# Substitutions in a nanobody against the NrdR ATP-cone domain

The starting design was a 117-residue nanobody, modelled against a mostly helical face of the ATP-cone domain of the transcriptional repressor NrdR from Geobacter sulfurreducens. All structures and binding effects described here were computed, and none was measured in an experiment.

Target sequence: PLVLKKDGRREPFDRLKLIAGIQKACEKRQVSRETIERLVDRLEARLPELGEKEVPSTTIGEWVMTELHDIDEVAYVRFASVYRSFKDVNE

Starting nanobody: QVQLQESGGGLVQPGGSLRLSCAASGSISSAKEVGWYRQAPGKQREPVAISIKYGSDRYAEPVKGRFTISRDNAQNKVYLQMNSLKPEDTAVYYCWLRFSIFSPDSWGQGTQVTVSS

Residues are numbered sequentially along each chain, without an antibody numbering scheme. The nanobody's CDR3 placed I101 and F102 against the target helix running through R38, L39, R42, L43 and R46. CDR2 lay along a second target helix, from T59 to H69, while CDR1 reached target W63, T66, D70 and R46. Framework residues Y37 and P47 met target R46 and L50, respectively.

Each variant was built from and compared with the parent sequence, meaning the best design up to that point.

## S to H at position 100 and I to K at position 101

In CDR3, S100 only grazed target E67. I101 packed against target R42, L43, R46 and E67, with backbone hydrogen bonds to R42 and E67. The variant was predicted to be a far weaker binder than the parent sequence, and no reliable pose emerged. Lysine may have brought an unwelcome positive charge between the target's arginines, although the histidine could also have contributed.

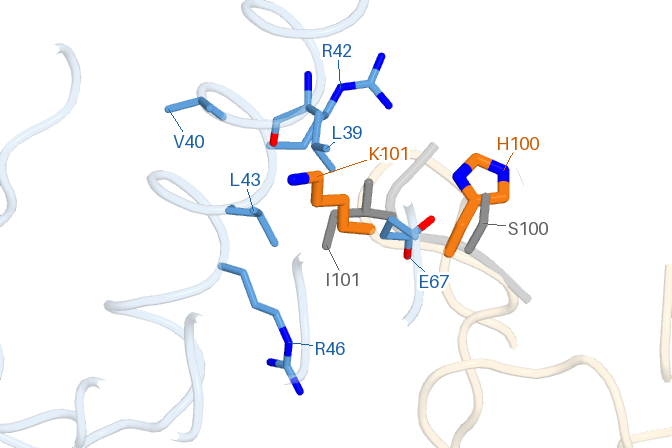
Positions 100 (S to H) and 101 (I to K), overlaid on the parent's pose near target R42, L43, R46 and E67, with old side chains gray, new ones orange and target residues blue. Throughout, dashed lines are the polar contacts of just the one model drawn; the text follows the consensus of the predictions, so the two can differ.

## G to P at position 55 and Y to F at position 59

These CDR2 residues sat at the margin, G55 brushing target E62 and Y59 brushing target E52. The bottom line was much poorer predicted binding, with no dependable placement on the target. Such light contacts did not explain the loss. Proline may have distorted a turn that needed glycine's flexibility, but it was not tested alone.

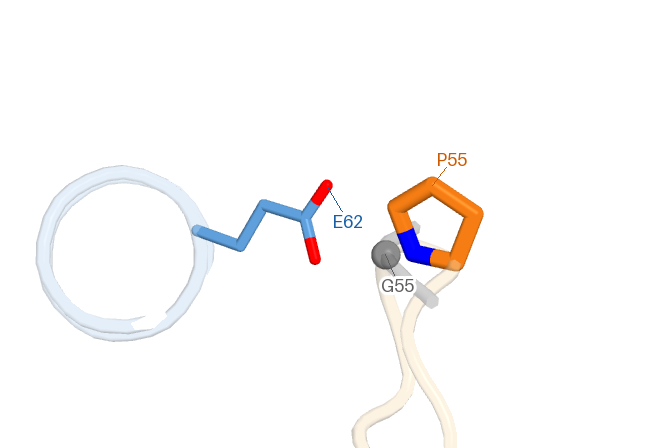
G to P at position 55, beside target E62.

## R to E at position 98

R98 in CDR3 formed a salt bridge with target E49 but also lay near the like charge of target R46. The modelling indicated that this variant should bind far less tightly than the parent sequence, and it gave no trustworthy pose. Glutamate might have complemented R46, but repulsion from the target's nearby E49 probably outweighed that.

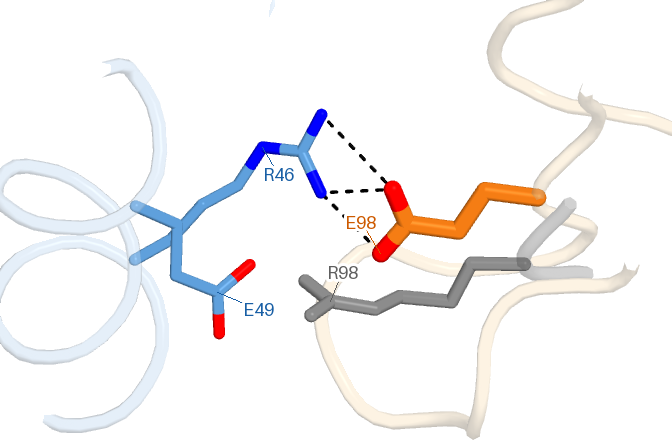
R to E at position 98, with target R46 and E49.

## Y to S at position 54 and W to A at position 96

Y54 in CDR2 rested on target T66 and H69, and W96 in CDR3 rested on target R46. In the model, the pair seemed to hurt binding. Neither small replacement kept a steady contact, and the framework lost its contacts with target R46 and L50. Although binder K32 and R98 gained contacts with target E67, these apparently could not make up for the missing aromatic surface.

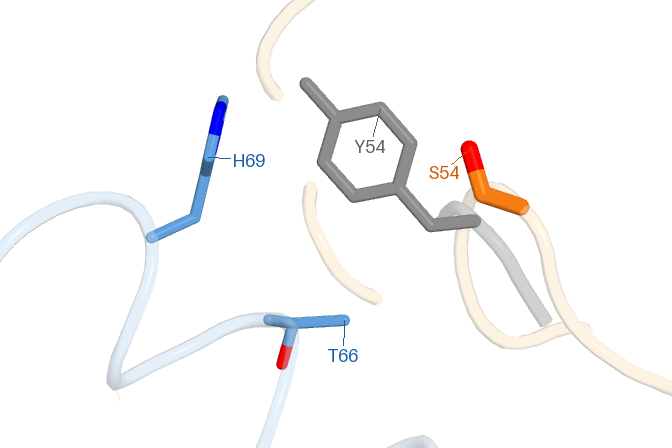
Y to S at position 54, with target T66 and H69.

## S to N at position 56 and R to I at position 58

In CDR2, S56 hydrogen-bonded to target E62. R58 formed a salt bridge with target E52, packed on target P56 and T59, and hydrogen-bonded to T59. The variant was classed as lowering predicted affinity. N56 merely skimmed target P56 and T59, while I58 packed on target L50 and E52. Binder K64 picked up a salt bridge with target E52, but the lost polar contacts probably mattered more.

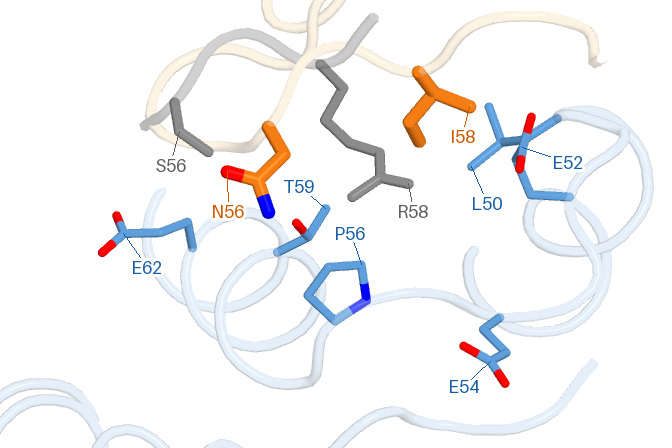
Positions 56 (S to N) and 58 (R to I), near target L50, E52, P56, T59 and E62.

## Y to R at position 54

This substitution replaced the CDR2 ring lying across target T66 and H69. Predicted engagement of the target waned. R54 packed on H69 and hydrogen-bonded to it but no longer covered T66, and binder K53 lost its backbone hydrogen bond to that threonine. A flat ring probably spanned this patch better than a flexible, charged chain.

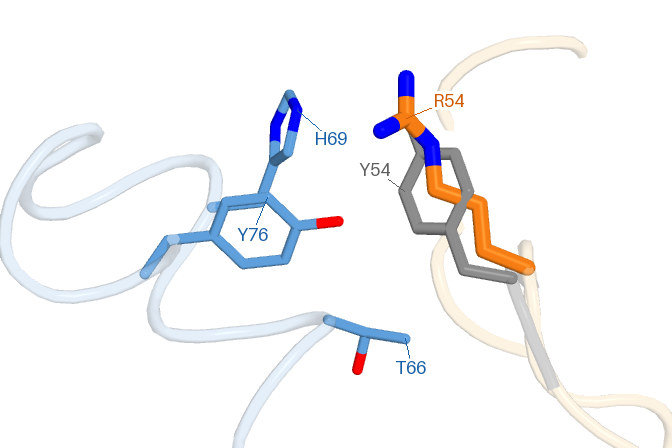
Y to R at position 54, with target T66, H69 and Y76.

## K to D at position 32 and I to A at position 50

K32 in CDR1 packed on target T66 and formed a salt bridge with target D70, while I50 in CDR2 hardly reached target R46. The variant was a much weaker binder in the prediction, with no credible pose. Aspartate would have faced the acidic target residues E67 and D70, a likely source of repulsion. Shrinking I50 may also have removed support within the nanobody.

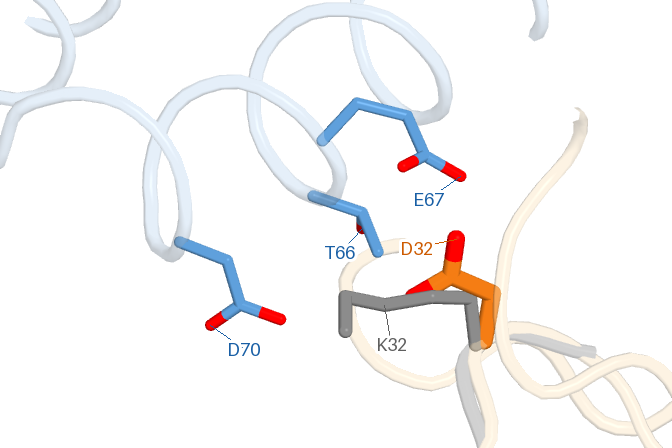
K to D at position 32, overlaid on the parent's pose beside target T66, E67 and D70.

## R to N at position 58

R58 reached from CDR2 to target E52, P56 and T59. The computed result was poorer binding. N58 kept a hydrogen bond to T59 but lost the salt bridge and the packing, and binder K53 lost its backbone bond to target T66. This suggested that length and positive charge were useful here, between the target's glutamates.

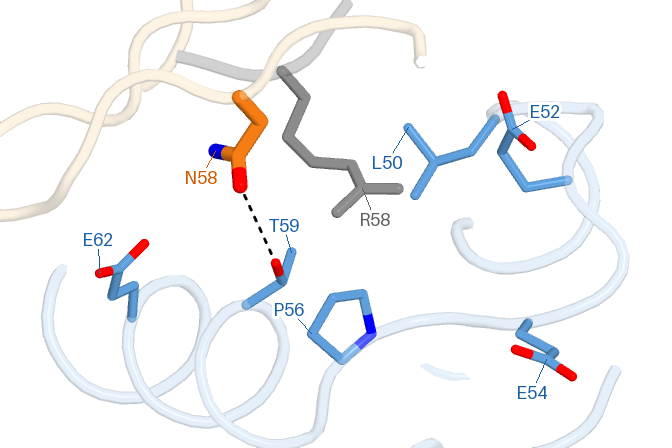
R to N at position 58, near target E52, P56, T59 and E62.

## E to Y at position 33

E33 in CDR1 formed a salt bridge with target R46, and both packed on and hydrogen-bonded to target W63. According to the model, the variant should bind more tightly, and it became the parent sequence.

Y33 packed on target W63 and E67 and hydrogen-bonded to E67. Binder K32 gained a salt bridge with E67, and binder Y37 moved its hydrogen bond from target R46 to the backbone of target E49. A neutral ring with a hydroxyl probably suited this partly aromatic, partly acidic patch well enough to repay the lost salt bridge.

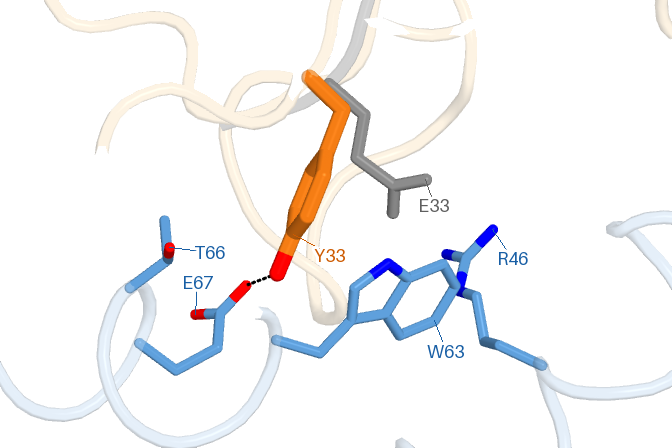
E to Y at position 33, with target R46, W63, T66 and E67.

## K to Y at position 32 and S to K at position 100

K32 now formed salt bridges with target E67 and D70 and packed on target T66, whereas S100 only grazed E67. The substitutions seemed to hurt predicted binding badly, leaving the pose uncertain. Tyrosine could not replace those salt bridges, and lysine at position 100 may have crowded CDR3. Their effects could not be separated.

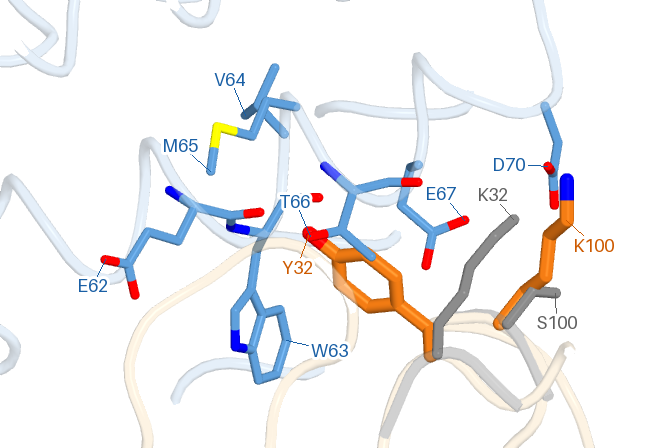
Positions 32 (K to Y) and 100 (S to K), overlaid on the parent's pose near target W63, T66, E67 and D70.

## Y to K at position 59

Y59 in CDR2 made only glancing contact with target E52. The variant was rated as roughly preserving predicted affinity, and the parent sequence was retained. K59 made no lasting target contact, so the new charge apparently lay too far out to find an acidic partner.

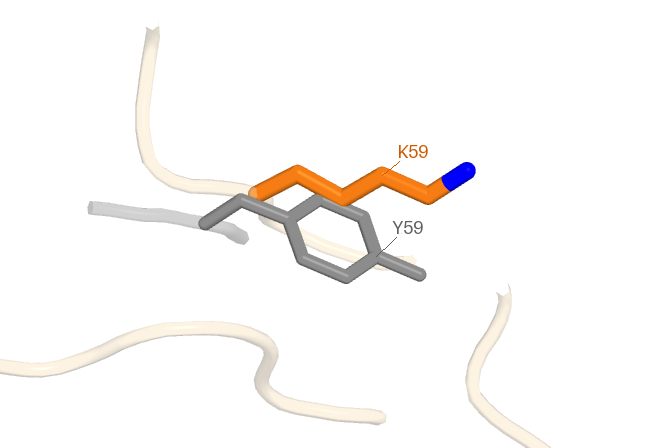
Y to K at position 59, with no target residue close enough to be drawn.

## Y to D at position 54 and S to N at position 103

Y54 packed on target T66 and H69 and now also hydrogen-bonded to H69. S103 in CDR3 had a backbone hydrogen bond to target R46. Modelled engagement fell sharply, and no convincing pose was found. Aspartate removed the ring and added negative charge against an already acidic target helix, a plausible cause, although N103 may have disturbed CDR3 too.

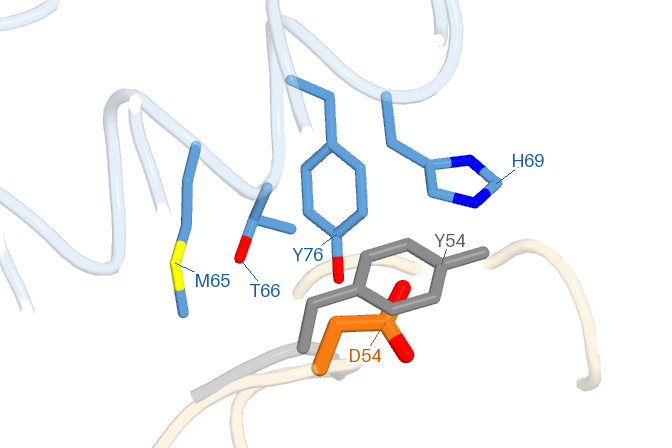
Y to D at position 54, overlaid on the parent's pose near target T66, H69 and Y76.

## F to S at position 102

F102 in CDR3 lay against target R38 and R42. The variant was predicted to be a weaker binder than the parent sequence. S102 packed on R42 and hydrogen-bonded to it but did not reach R38, and neighbouring binder I101 lost its packing on target L39 and its backbone bond to R42. A broad ring probably covered the long arginine side chains better than serine could.

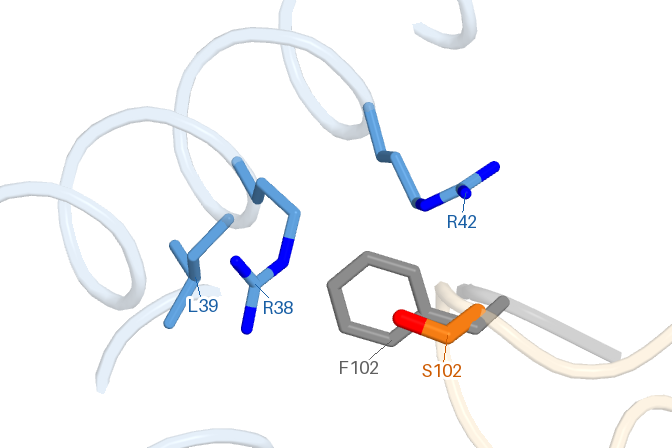
F to S at position 102, with target R38, L39 and R42.

## Y to F at position 54 and I to S at position 101

Y54 covered target T66 and H69, with a hydrogen bond to H69. I101 nestled among target L39, R42, L43, W63 and E67. The overall prediction was much poorer binding.

F54 kept the ring packing and made a backbone bond to T66, though the hydrogen bond to H69 was gone. S101 hydrogen-bonded to R42 and E67 but lost the packing on L39, L43 and W63. Emptying that hydrophobic site between the helices was the likelier cause, although neither substitution was tested alone.

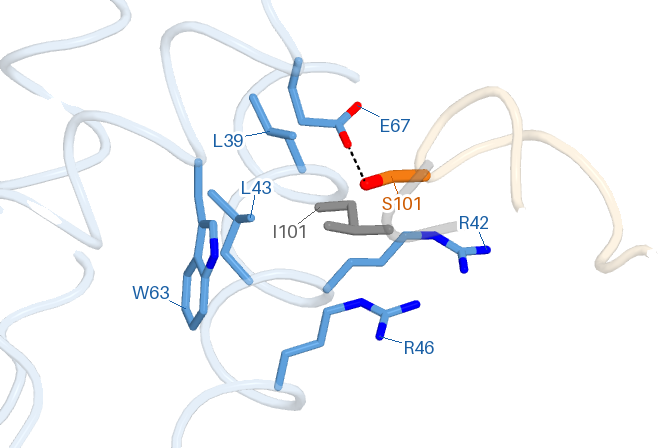
I to S at position 101, among target L39, R42, L43, R46, W63 and E67.

## D to N at position 105

D105 in CDR3 formed a salt bridge with target R46 but sat close to the like charge of target E49. The prediction was that this variant should bind more tightly, and it was carried forward as the parent sequence.

N105 hydrogen-bonded to E49, and binder Y33 gained packing on target T66 and a hydrogen bond to the backbone of target W63. Some CDR3 backbone bonds to target R42 and R46 were lost. Relieving the repulsion with a similarly sized neutral amide was probably worth more than the salt bridge.

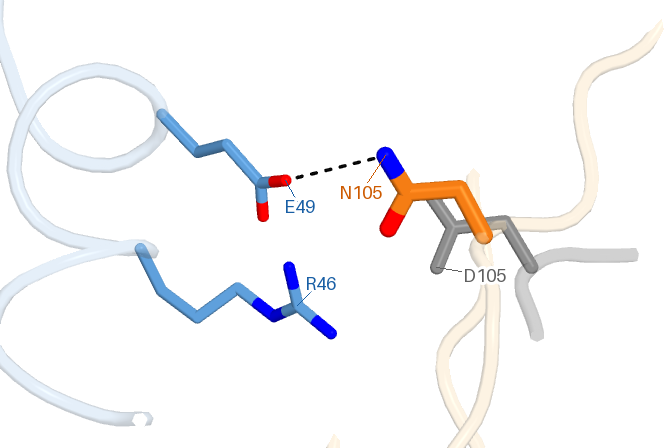
D to N at position 105, with target R46 and E49.

## Y to W at position 33

Y33 packed on target W63, T66 and E67, hydrogen-bonding to E67 and to the W63 backbone. The substitution appeared to damage computed binding severely. W33 retained only the packing on W63, and binder I52 and R58 lost contacts with target E62. The bulkier ring, lacking tyrosine's hydroxyl, probably could not fit the same site and shifted CDR2.

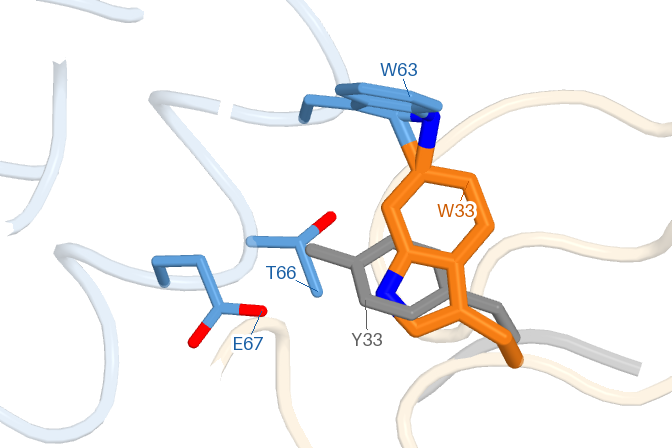
Y to W at position 33, with target W63, T66 and E67.

## Y to Q at position 54 and N to Y at position 105

Y54 lay on target T66 and H69, and N105 hydrogen-bonded to target E49. The variant was classed as strongly lowering predicted affinity, and its pose could not be established. Loss of the ring at position 54 may again have been costly, and tyrosine may have been too large for the space beside target R46 and E49.

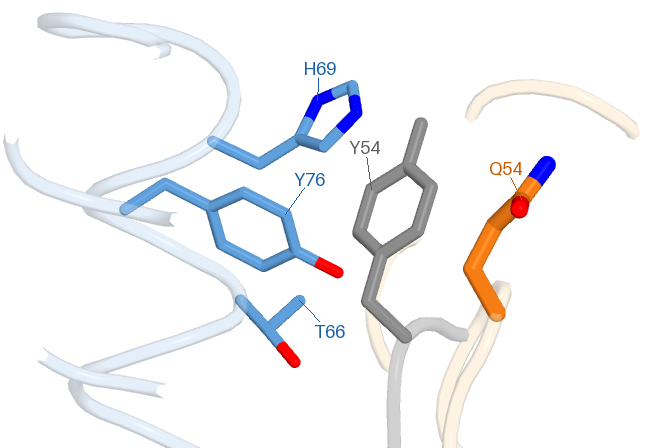
Y to Q at position 54, overlaid on the parent's pose near target T66, H69 and Y76.

## R to K at position 58 and R to L at position 98

R58 now packed on and hydrogen-bonded to target T58 and T59, and formed a salt bridge with target E62. R98 paired with target E49 while pressing against the like-charged target R46. Predicted engagement intensified, and both substitutions were kept.

K58 preserved the E62 salt bridge and the T59 packing. L98 packed on target R46 and W63, and binder I101 regained its backbone bond to target R42, while binder N105 lost its bond to E49. Replacing a repelled charge with hydrophobic packing was a plausible benefit, but the gain could be credited only to the pair.

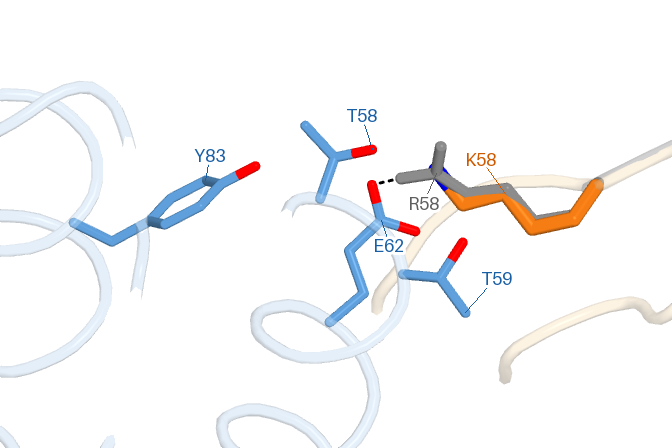
R to K at position 58, near target T58, T59 and E62.

## The final design

The best design overall carried E to Y at position 33, R to K at position 58, R to L at position 98 and D to N at position 105. It was predicted to bind far better than the starting design, with a confidently modelled interface.

Final nanobody: QVQLQESGGGLVQPGGSLRLSCAASGSISSAKYVGWYRQAPGKQREPVAISIKYGSDKYAEPVKGRFTISRDNAQNKVYLQMNSLKPEDTAVYYCWLLFSIFSPNSWGQGTQVTVSS

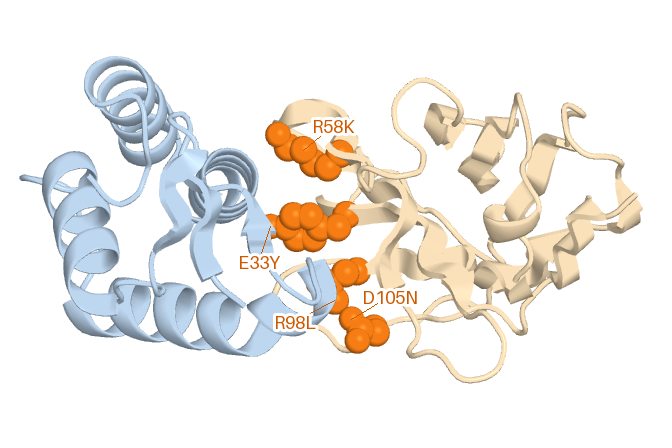
The whole final complex, with the target pale blue, the binder pale orange and side chains that differ from the start shown as orange spheres.

## What the target wants from a binder

The predictions favored hydrophobic side chains across the target's two helices: isoleucine at binder position 101 by target L39 and W63, phenylalanine at 102 over target R38 and R42, and a ring at 54 over target T66 and H69. Position 33 called for tyrosine, which combined packing on target W63 with hydrogen bonding to target E67, where tryptophan fared much worse.

Positive charge was favored facing the target's acidic residues, with lysine at binder position 32 beside E67 and D70 and a long basic side chain at 58 near E62. Where target R46 and E49 lay close together, a binder charge attracted one and repelled the other. The best design used neutral residues there: leucine at 98, and asparagine at 105, which ended up hydrogen-bonded to R46.

The predictions argued against acidic residues at binder positions 98 and 105, and against trading the packing residues at 54 and 102 for small or flexible polar ones. With less certainty, since these were tested only in pairs, they also disfavored removing the charge at 32, placing polar residues at 101 and putting proline at 55.